Nanobody design against CipC

The target was the CipC protein from Mucorineae.

Target sequence: MGLFDKFSEQHGEVQNTAHEHKGHLSHELIAGAASFEAIKAYNKHCEENGKPVDHGTAKALLAGFAGMALDKLIETKGLDFIDKQKAKRHAEDEVKQYYEEEH

Starting nanobody, numbered sequentially along the chain: QVQLVESGGGLVQAGGSLRLSCVVSGSDFDLNLAGWYRQAPGKQRELVAAIDPDGDTSYVDSVKGRFTISKDNAKKTVYLQMNSLKPEDTADYFCNLIELADAPNSVWGQGTQVTVSS

Folding the sequences together gives this model.
Amino acid sequence: MGLFDKFSEQHGEVQNTAHEHKGHLSHELIAGAASFEAIKAYNKHCEENGKPVDHGTAKALLAGFAGMALDKLIETKGLDFIDKQKAKRHAEDEVKQYYEEEH
Amino acid sequence: QVQLVESGGGLVQAGGSLRLSCVVSGSDFDLNLAGWYRQAPGKQRELVAAIDPDGDTSYVDSVKGRFTISKDNAKKTVYLQMNSLKPEDTADYFCNLIELADAPNSVWGQGTQVTVSS
């Protein structure tokens, strides 16, 4: 099972967790959910605007999507209880790892 | 309708500095991923720097330590401070704003030219 499949499962777990149980979600699980959304958004952006040729450029852009996806996830799912900075760094690292494994 | 207008480009000697500005209208500026891209003749447009809604920044390795992206939410403006400029930084510089709704929505400016002479 690849990293994207792992992130997809983590995303599903966050989406399916009842509000009363969301306090038990770890920052790692939430970061994986954000990584899934970030990679989807990145791929859609590249389909419409071209894929970066430079790997450093691509990783920087993907990290930007990870940060934005995490912020959106926290806001929309009411996850203010998590350590946002730790989750964000984790998501950024995960999407960069995904990029490196795919290239 | 969202519009982006870049300014601040020009001709500068190597080692010099420039500050680019990008004024955004027609959007909730502080909720978007903003970025600066550049395109040299005959090359694809590439990301230079990005800044997210929290103010966290990302840079391509070739500009780290030399370029700084920032924003002013009150003025709805994104900046790129470019220091220690090199001839290889010569390009048309474009501002970009991305909204993440159901799918990403990109808006681009028309560009401002930066020329770095040896």

All structures and outcomes here are a model's predictions, not laboratory measurements.

The first candidate combined L31K, S58A and A103L. Leu31 in CDR1 had no consistent contact, while Ser58 in CDR2 and Ala103 in CDR3 grazed the target's Ala60 and Lys44, respectively. The set was expected to enhance affinity greatly and became the incumbent. Lys31 only brushed the target's Met68 and Glu75, Ala58 stayed near Ala60, and Leu103 found no stable partner. The binder's Pro104 gained packing on the target's Phe65, but the contacts hardly explained so large a gain.

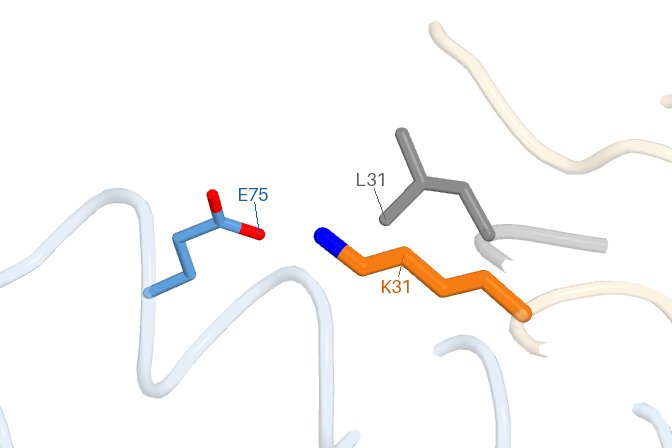
L31K beside the target's Glu75, with the old side chain gray, the new one orange and target residues blue. These views use one predicted model apiece and draw its polar contacts as dashes; only those that persist from model to model count as bonds in the text.

Next came N32S and D54G. Asn32 in CDR1 skimmed the target's Met68, and Asp54 in CDR2 formed a salt bridge with its Lys88. Predicted affinity was essentially unchanged, so the incumbent stayed. Gly54 gave up the bridge, while the binder's Lys31 gained one with the target's Glu75, perhaps in compensation.

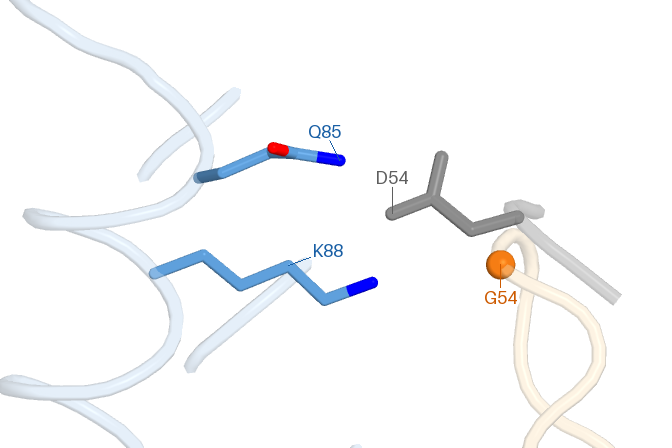
D54G with the target's Gln85 and Lys88.

L100F enlarged a CDR3 leucine that lay against the target's Met68 and Ala69. It was computed to be strongly unfavorable. The ring additionally reached the target's Ala41, Phe65 and Lys72, but the binder's Leu33 left Gly64 and its Asp56 lost a salt bridge to Lys88. With this loop, accommodating the ring apparently disturbed contacts elsewhere.

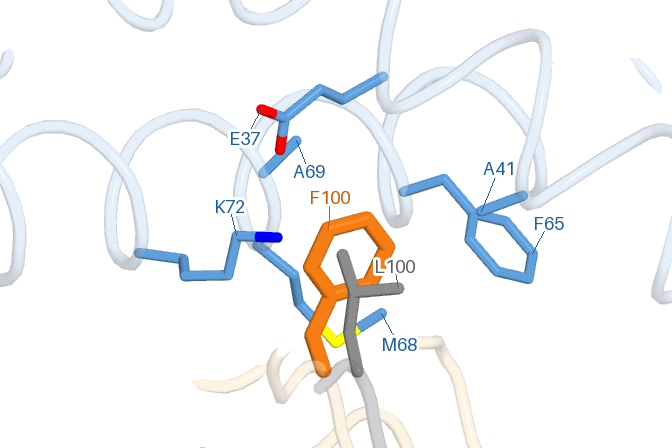
L100F among the target's Ala41, Phe65, Met68, Ala69 and Lys72.

D102F and S106A altered two CDR3 residues with marginal contacts, Asp102 to the target's Lys72 and Ser106 to its His45 and Asn49. The pair was expected to reduce affinity sharply. No reliable binding pose emerged, leaving it unclear which lost polar group mattered.

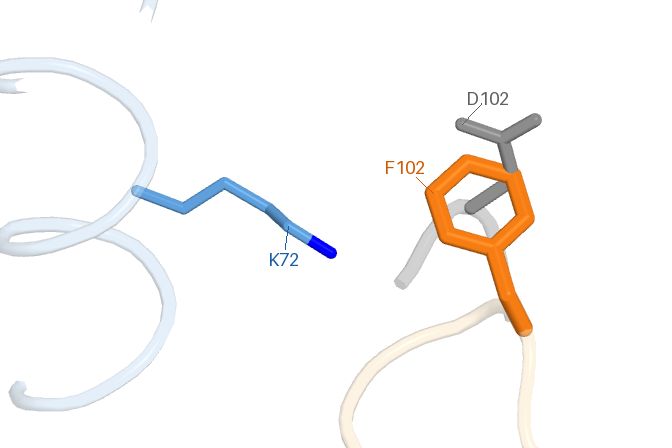
D102F near the target's Lys72.

P104G removed a CDR3 proline that rested on the target's Ala41, Lys44, His45 and Phe65. The change was computed to be favorable and was carried forward. Gly104 made a backbone hydrogen bond to Lys44, and the binder's Tyr37 and Lys31 engaged the target's His45 and Glu75, respectively. Glycine's flexibility probably let the loop settle differently.

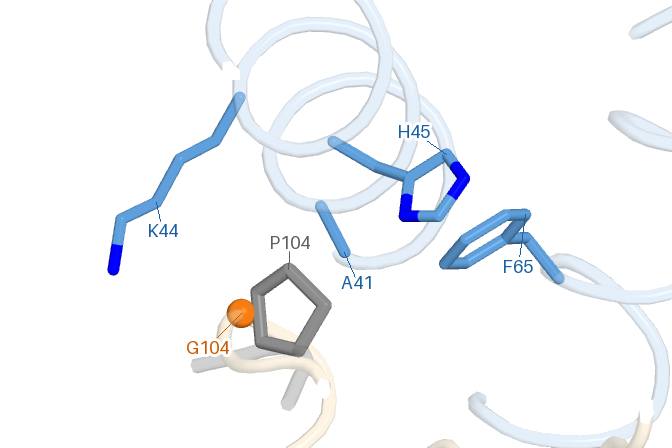
P104G with the target's Ala41, Lys44, His45 and Phe65.

L103T replaced a leucine that by now packed against the target's Met68, Ala69 and Lys72. A large reduction in affinity was predicted, and the complex could not be placed with confidence. Threonine was presumably too short and polar to cover that largely nonpolar patch.

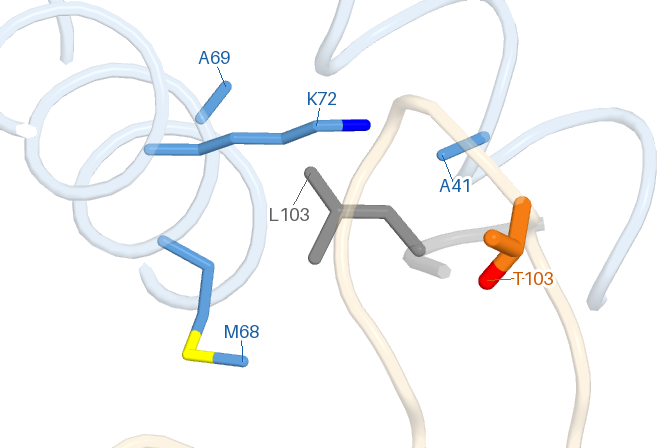
L103T laid onto the earlier design's pose, with the target's Ala41, Met68, Ala69 and Lys72.

Another candidate paired D54E with G104W, changing the binder's salt-bridge partner for the target's Lys88 and its backbone contact to Lys44. This was computed to be highly unfavorable. Both interactions survived, and Trp104 added packing on the target's Lys40 and Ala41. However, Glu54 approached the target's like-charged Asp71, and the binder's Ile98 and Asn105 lost contacts with His45 and Lys44. Repulsion, crowding or both may have been responsible.

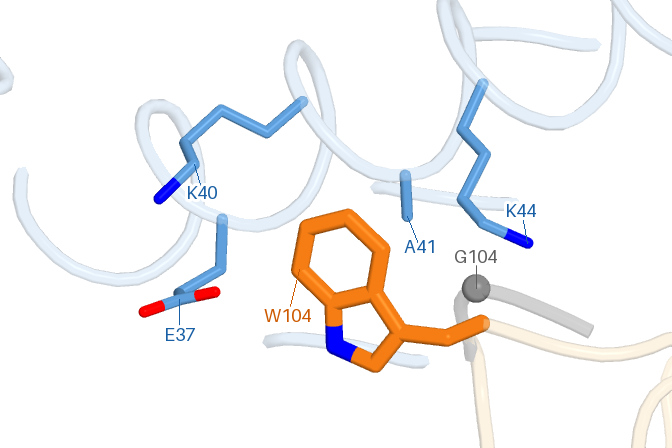
G104W against the target's Glu37, Lys40, Ala41 and Lys44.

A58G and I98L were tried together. Ala58 sat on the target's Ala60, and Ile98 in CDR3 on its His45 and Phe65. Modelled affinity fell steeply. Without a trustworthy pose, the missing methyl group could not be separated from the reshaped side chain as a cause.

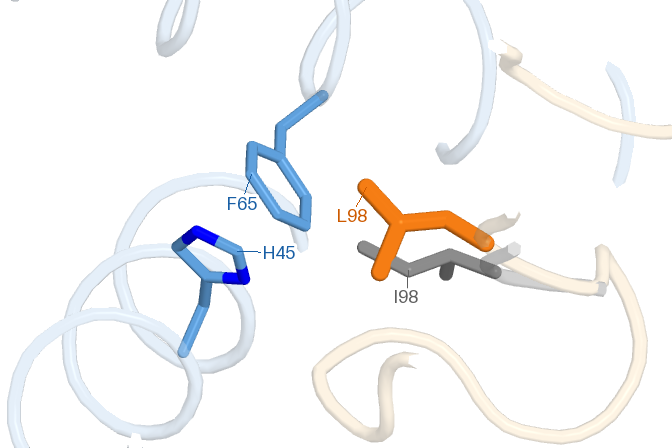
I98L beside the target's His45 and Phe65.

D52N, D54I and A58E redistributed charge in CDR2, where both aspartates paired with the target's Lys88 and Ala58 touched its Ala60. The combination was computed to be very unfavorable. Both salt bridges disappeared, as did backbone hydrogen bonds from the binder's Tyr59 and Asp61 to the target's Thr57 and Asp54. Glu58 still met Ala60, though a charge probably suited that nonpolar contact poorly.

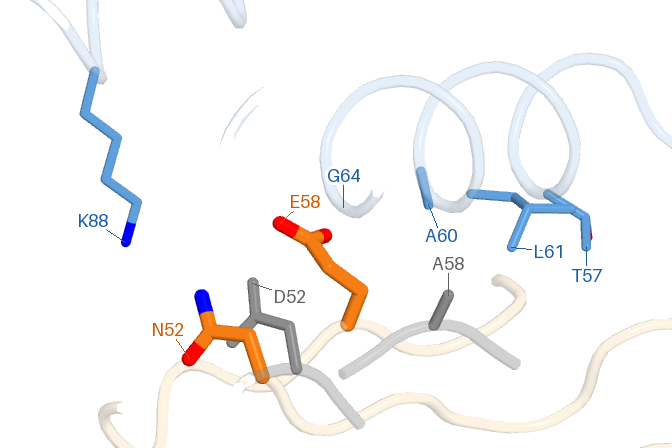
A58E and D52N with the target's Thr57, Ala60, Leu61, Gly64 and Lys88.

P53W and Y59H also lay in CDR2, where Pro53 packed on the target's Met68 and Tyr59 made its backbone bond to Thr57. Together they were expected to reduce affinity. His59 kept the bond and Trp53 extended to the target's Gly67, but the binder's Asp56 lost its bridge to Lys88 and Ala58 left Ala60, suggesting that the loop had been displaced.

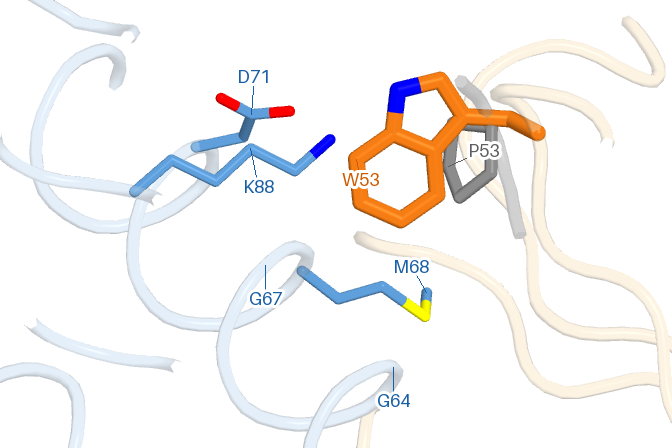
P53W with the target's Gly64, Gly67, Met68, Asp71 and Lys88.

D54E, Y59S and I98L changed binder residues contacting, in turn, the target's Lys88, its Thr57, and its His45 and Phe65. The trio was computed to be unfavorable. Ser59 preserved the backbone bond, which needs no particular side chain. Glu54 kept its bridge but again neared the target's Asp71, and Leu98 lost His45. Either could have contributed.

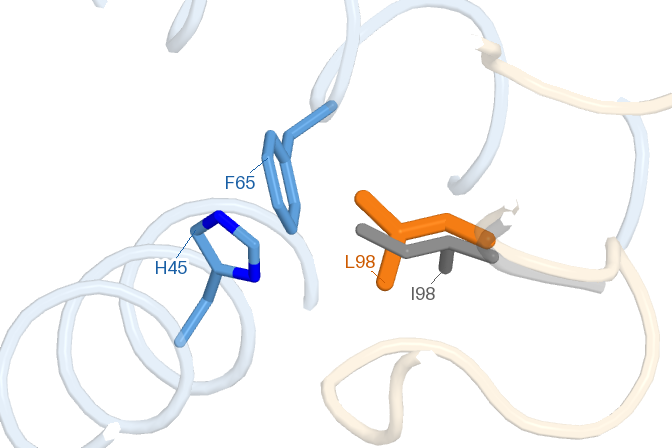
I98L with the target's His45 and Phe65.

I98L was then tested alone, at the isoleucine spanning the target's His45 and Phe65. It was expected to reduce affinity substantially. Leu98 held only Phe65, the binder's Leu103 lost the target's Lys72, and Gly104 lost its bond to Lys44. Since leucine and isoleucine are isomers, shape was the likely issue: branching next to the backbone may have helped position CDR3.

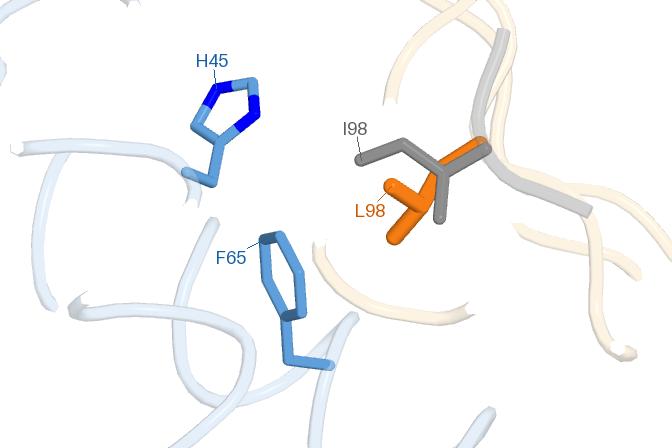
I98L as a single change, near the target's His45 and Phe65.

L100I was combined with S106L. In the incumbent, Leu100 lay on the target's Met68, Asp71 and Lys72, and Ser106 hydrogen-bonded to its His45 and Asn49. The result was computed to be severely unfavorable, with no dependable pose. Leucine could not replace the serine's hydroxyl, a plausible cause, although Ile100 may also have fitted badly.

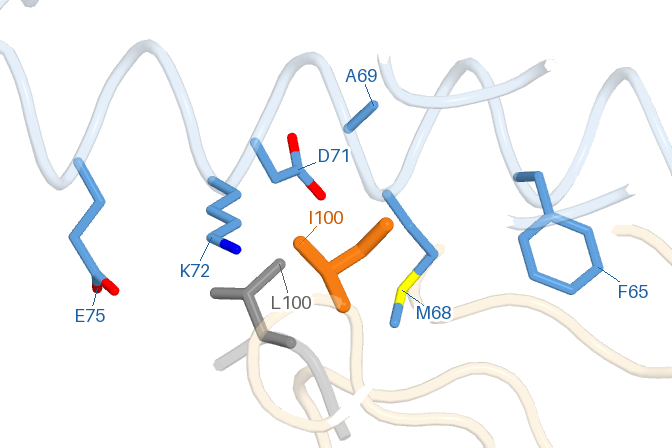
L100I laid onto the earlier design's pose, with the target's Phe65, Met68, Ala69, Asp71, Lys72 and Glu75.

L33F changed the CDR1 leucine seated on the target's Phe65 and Met68. The expected reduction in affinity was large. Phe33 kept Met68 but traded Phe65 for the target's Leu61 and Gly64, while the binder's Ala58 and Gly104 lost their contacts with Ala60 and Lys44. The rigid ring may have propped the surfaces apart.

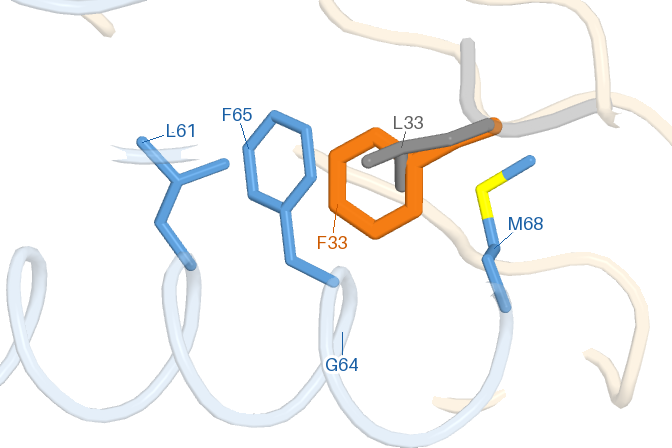
L33F against the target's Leu61, Gly64, Phe65 and Met68.

E99W replaced a CDR3 glutamate that merely grazed the target's Met68. It was computed to be markedly unfavorable. Tryptophan made no better contact, and the binder's distant Tyr59 and Asp61 lost their backbone bonds to the target's Thr57 and Asp54. The local contacts did not explain that shift.

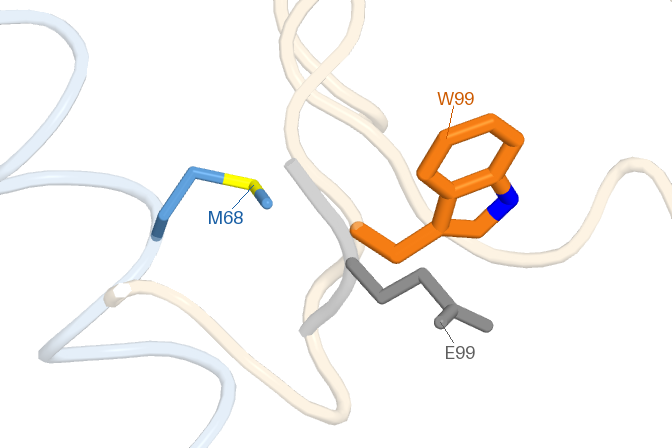
E99W near the target's Met68.

I98V and L100F came as a pair, with Ile98 on the target's His45 and Phe65 and Leu100 on its Met68, Asp71 and Lys72. They were expected to enhance affinity, and this candidate became the incumbent. Val98 retained Phe65, while Phe100 lay along the target's Asp71, Lys72 and Glu75 and made a backbone bond to Lys72. The binder's Leu33 added packing on Leu61 and Gly64, though its Asp56 lost the Lys88 bridge. Valine, like Leu98, lacked the His45 contact, so preserved branching seemed more important. Phe100 sat differently than in its earlier appearance, perhaps because of Gly104 or the smaller Val98; neither change in the pair could take sole credit.

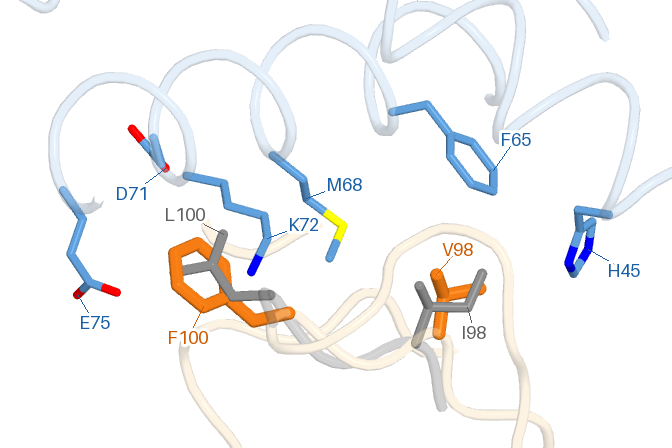
L100F and I98V with the target's His45, Phe65, Met68, Asp71, Lys72 and Glu75.

That candidate was the best overall, carrying L31K, S58A, I98V, L100F, A103L and P104G. Its interface was confidently modelled and its predicted affinity far exceeded the starting design's.

Final sequence: QVQLVESGGGLVQAGGSLRLSCVVSGSDFDKNLAGWYRQAPGKQRELVAAIDPDGDTAYVDSVKGRFTISKDNAKKTVYLQMNSLKPEDTADYFCNLVEFADLGNSVWGQGTQVTVSS

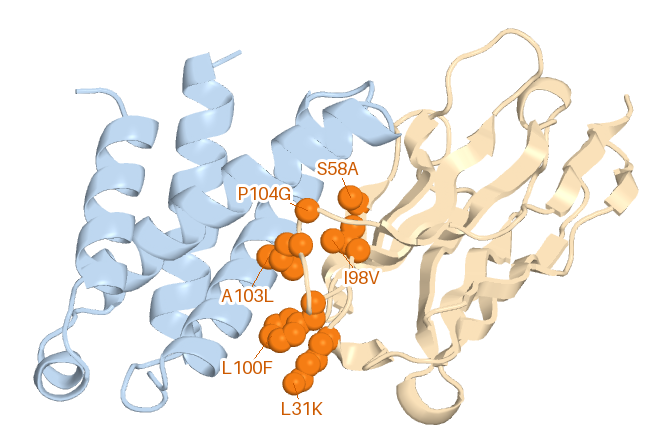
The final complex, with the target pale blue, the binder pale orange and side chains differing from the start as orange spheres.

The predictions favored nonpolar side chains of moderate size over the target's helical patch of Leu61, Gly64, Phe65, Met68 and Ala69: leucine at binder positions 33 and 103, and valine or isoleucine at 98. Phenylalanine at 100 was favored only alongside Val98 and Gly104. Around that core, the preferred design used the binder's Gly104 and Asn105 to bond to the target's Lys44, Tyr37, Ser106 and Trp108 to engage His45 and Asn49, Lys31 to pair with Glu75, and acidic CDR2 residues facing Lys88, although Asp54 appeared replaceable. The predictions argued against Leu98, Thr103, Phe33 and Trp99 in the binder and, less certainly because other changes accompanied them, against bulk at 53 or 104, glutamate at 54 and removing the hydroxyl at 106.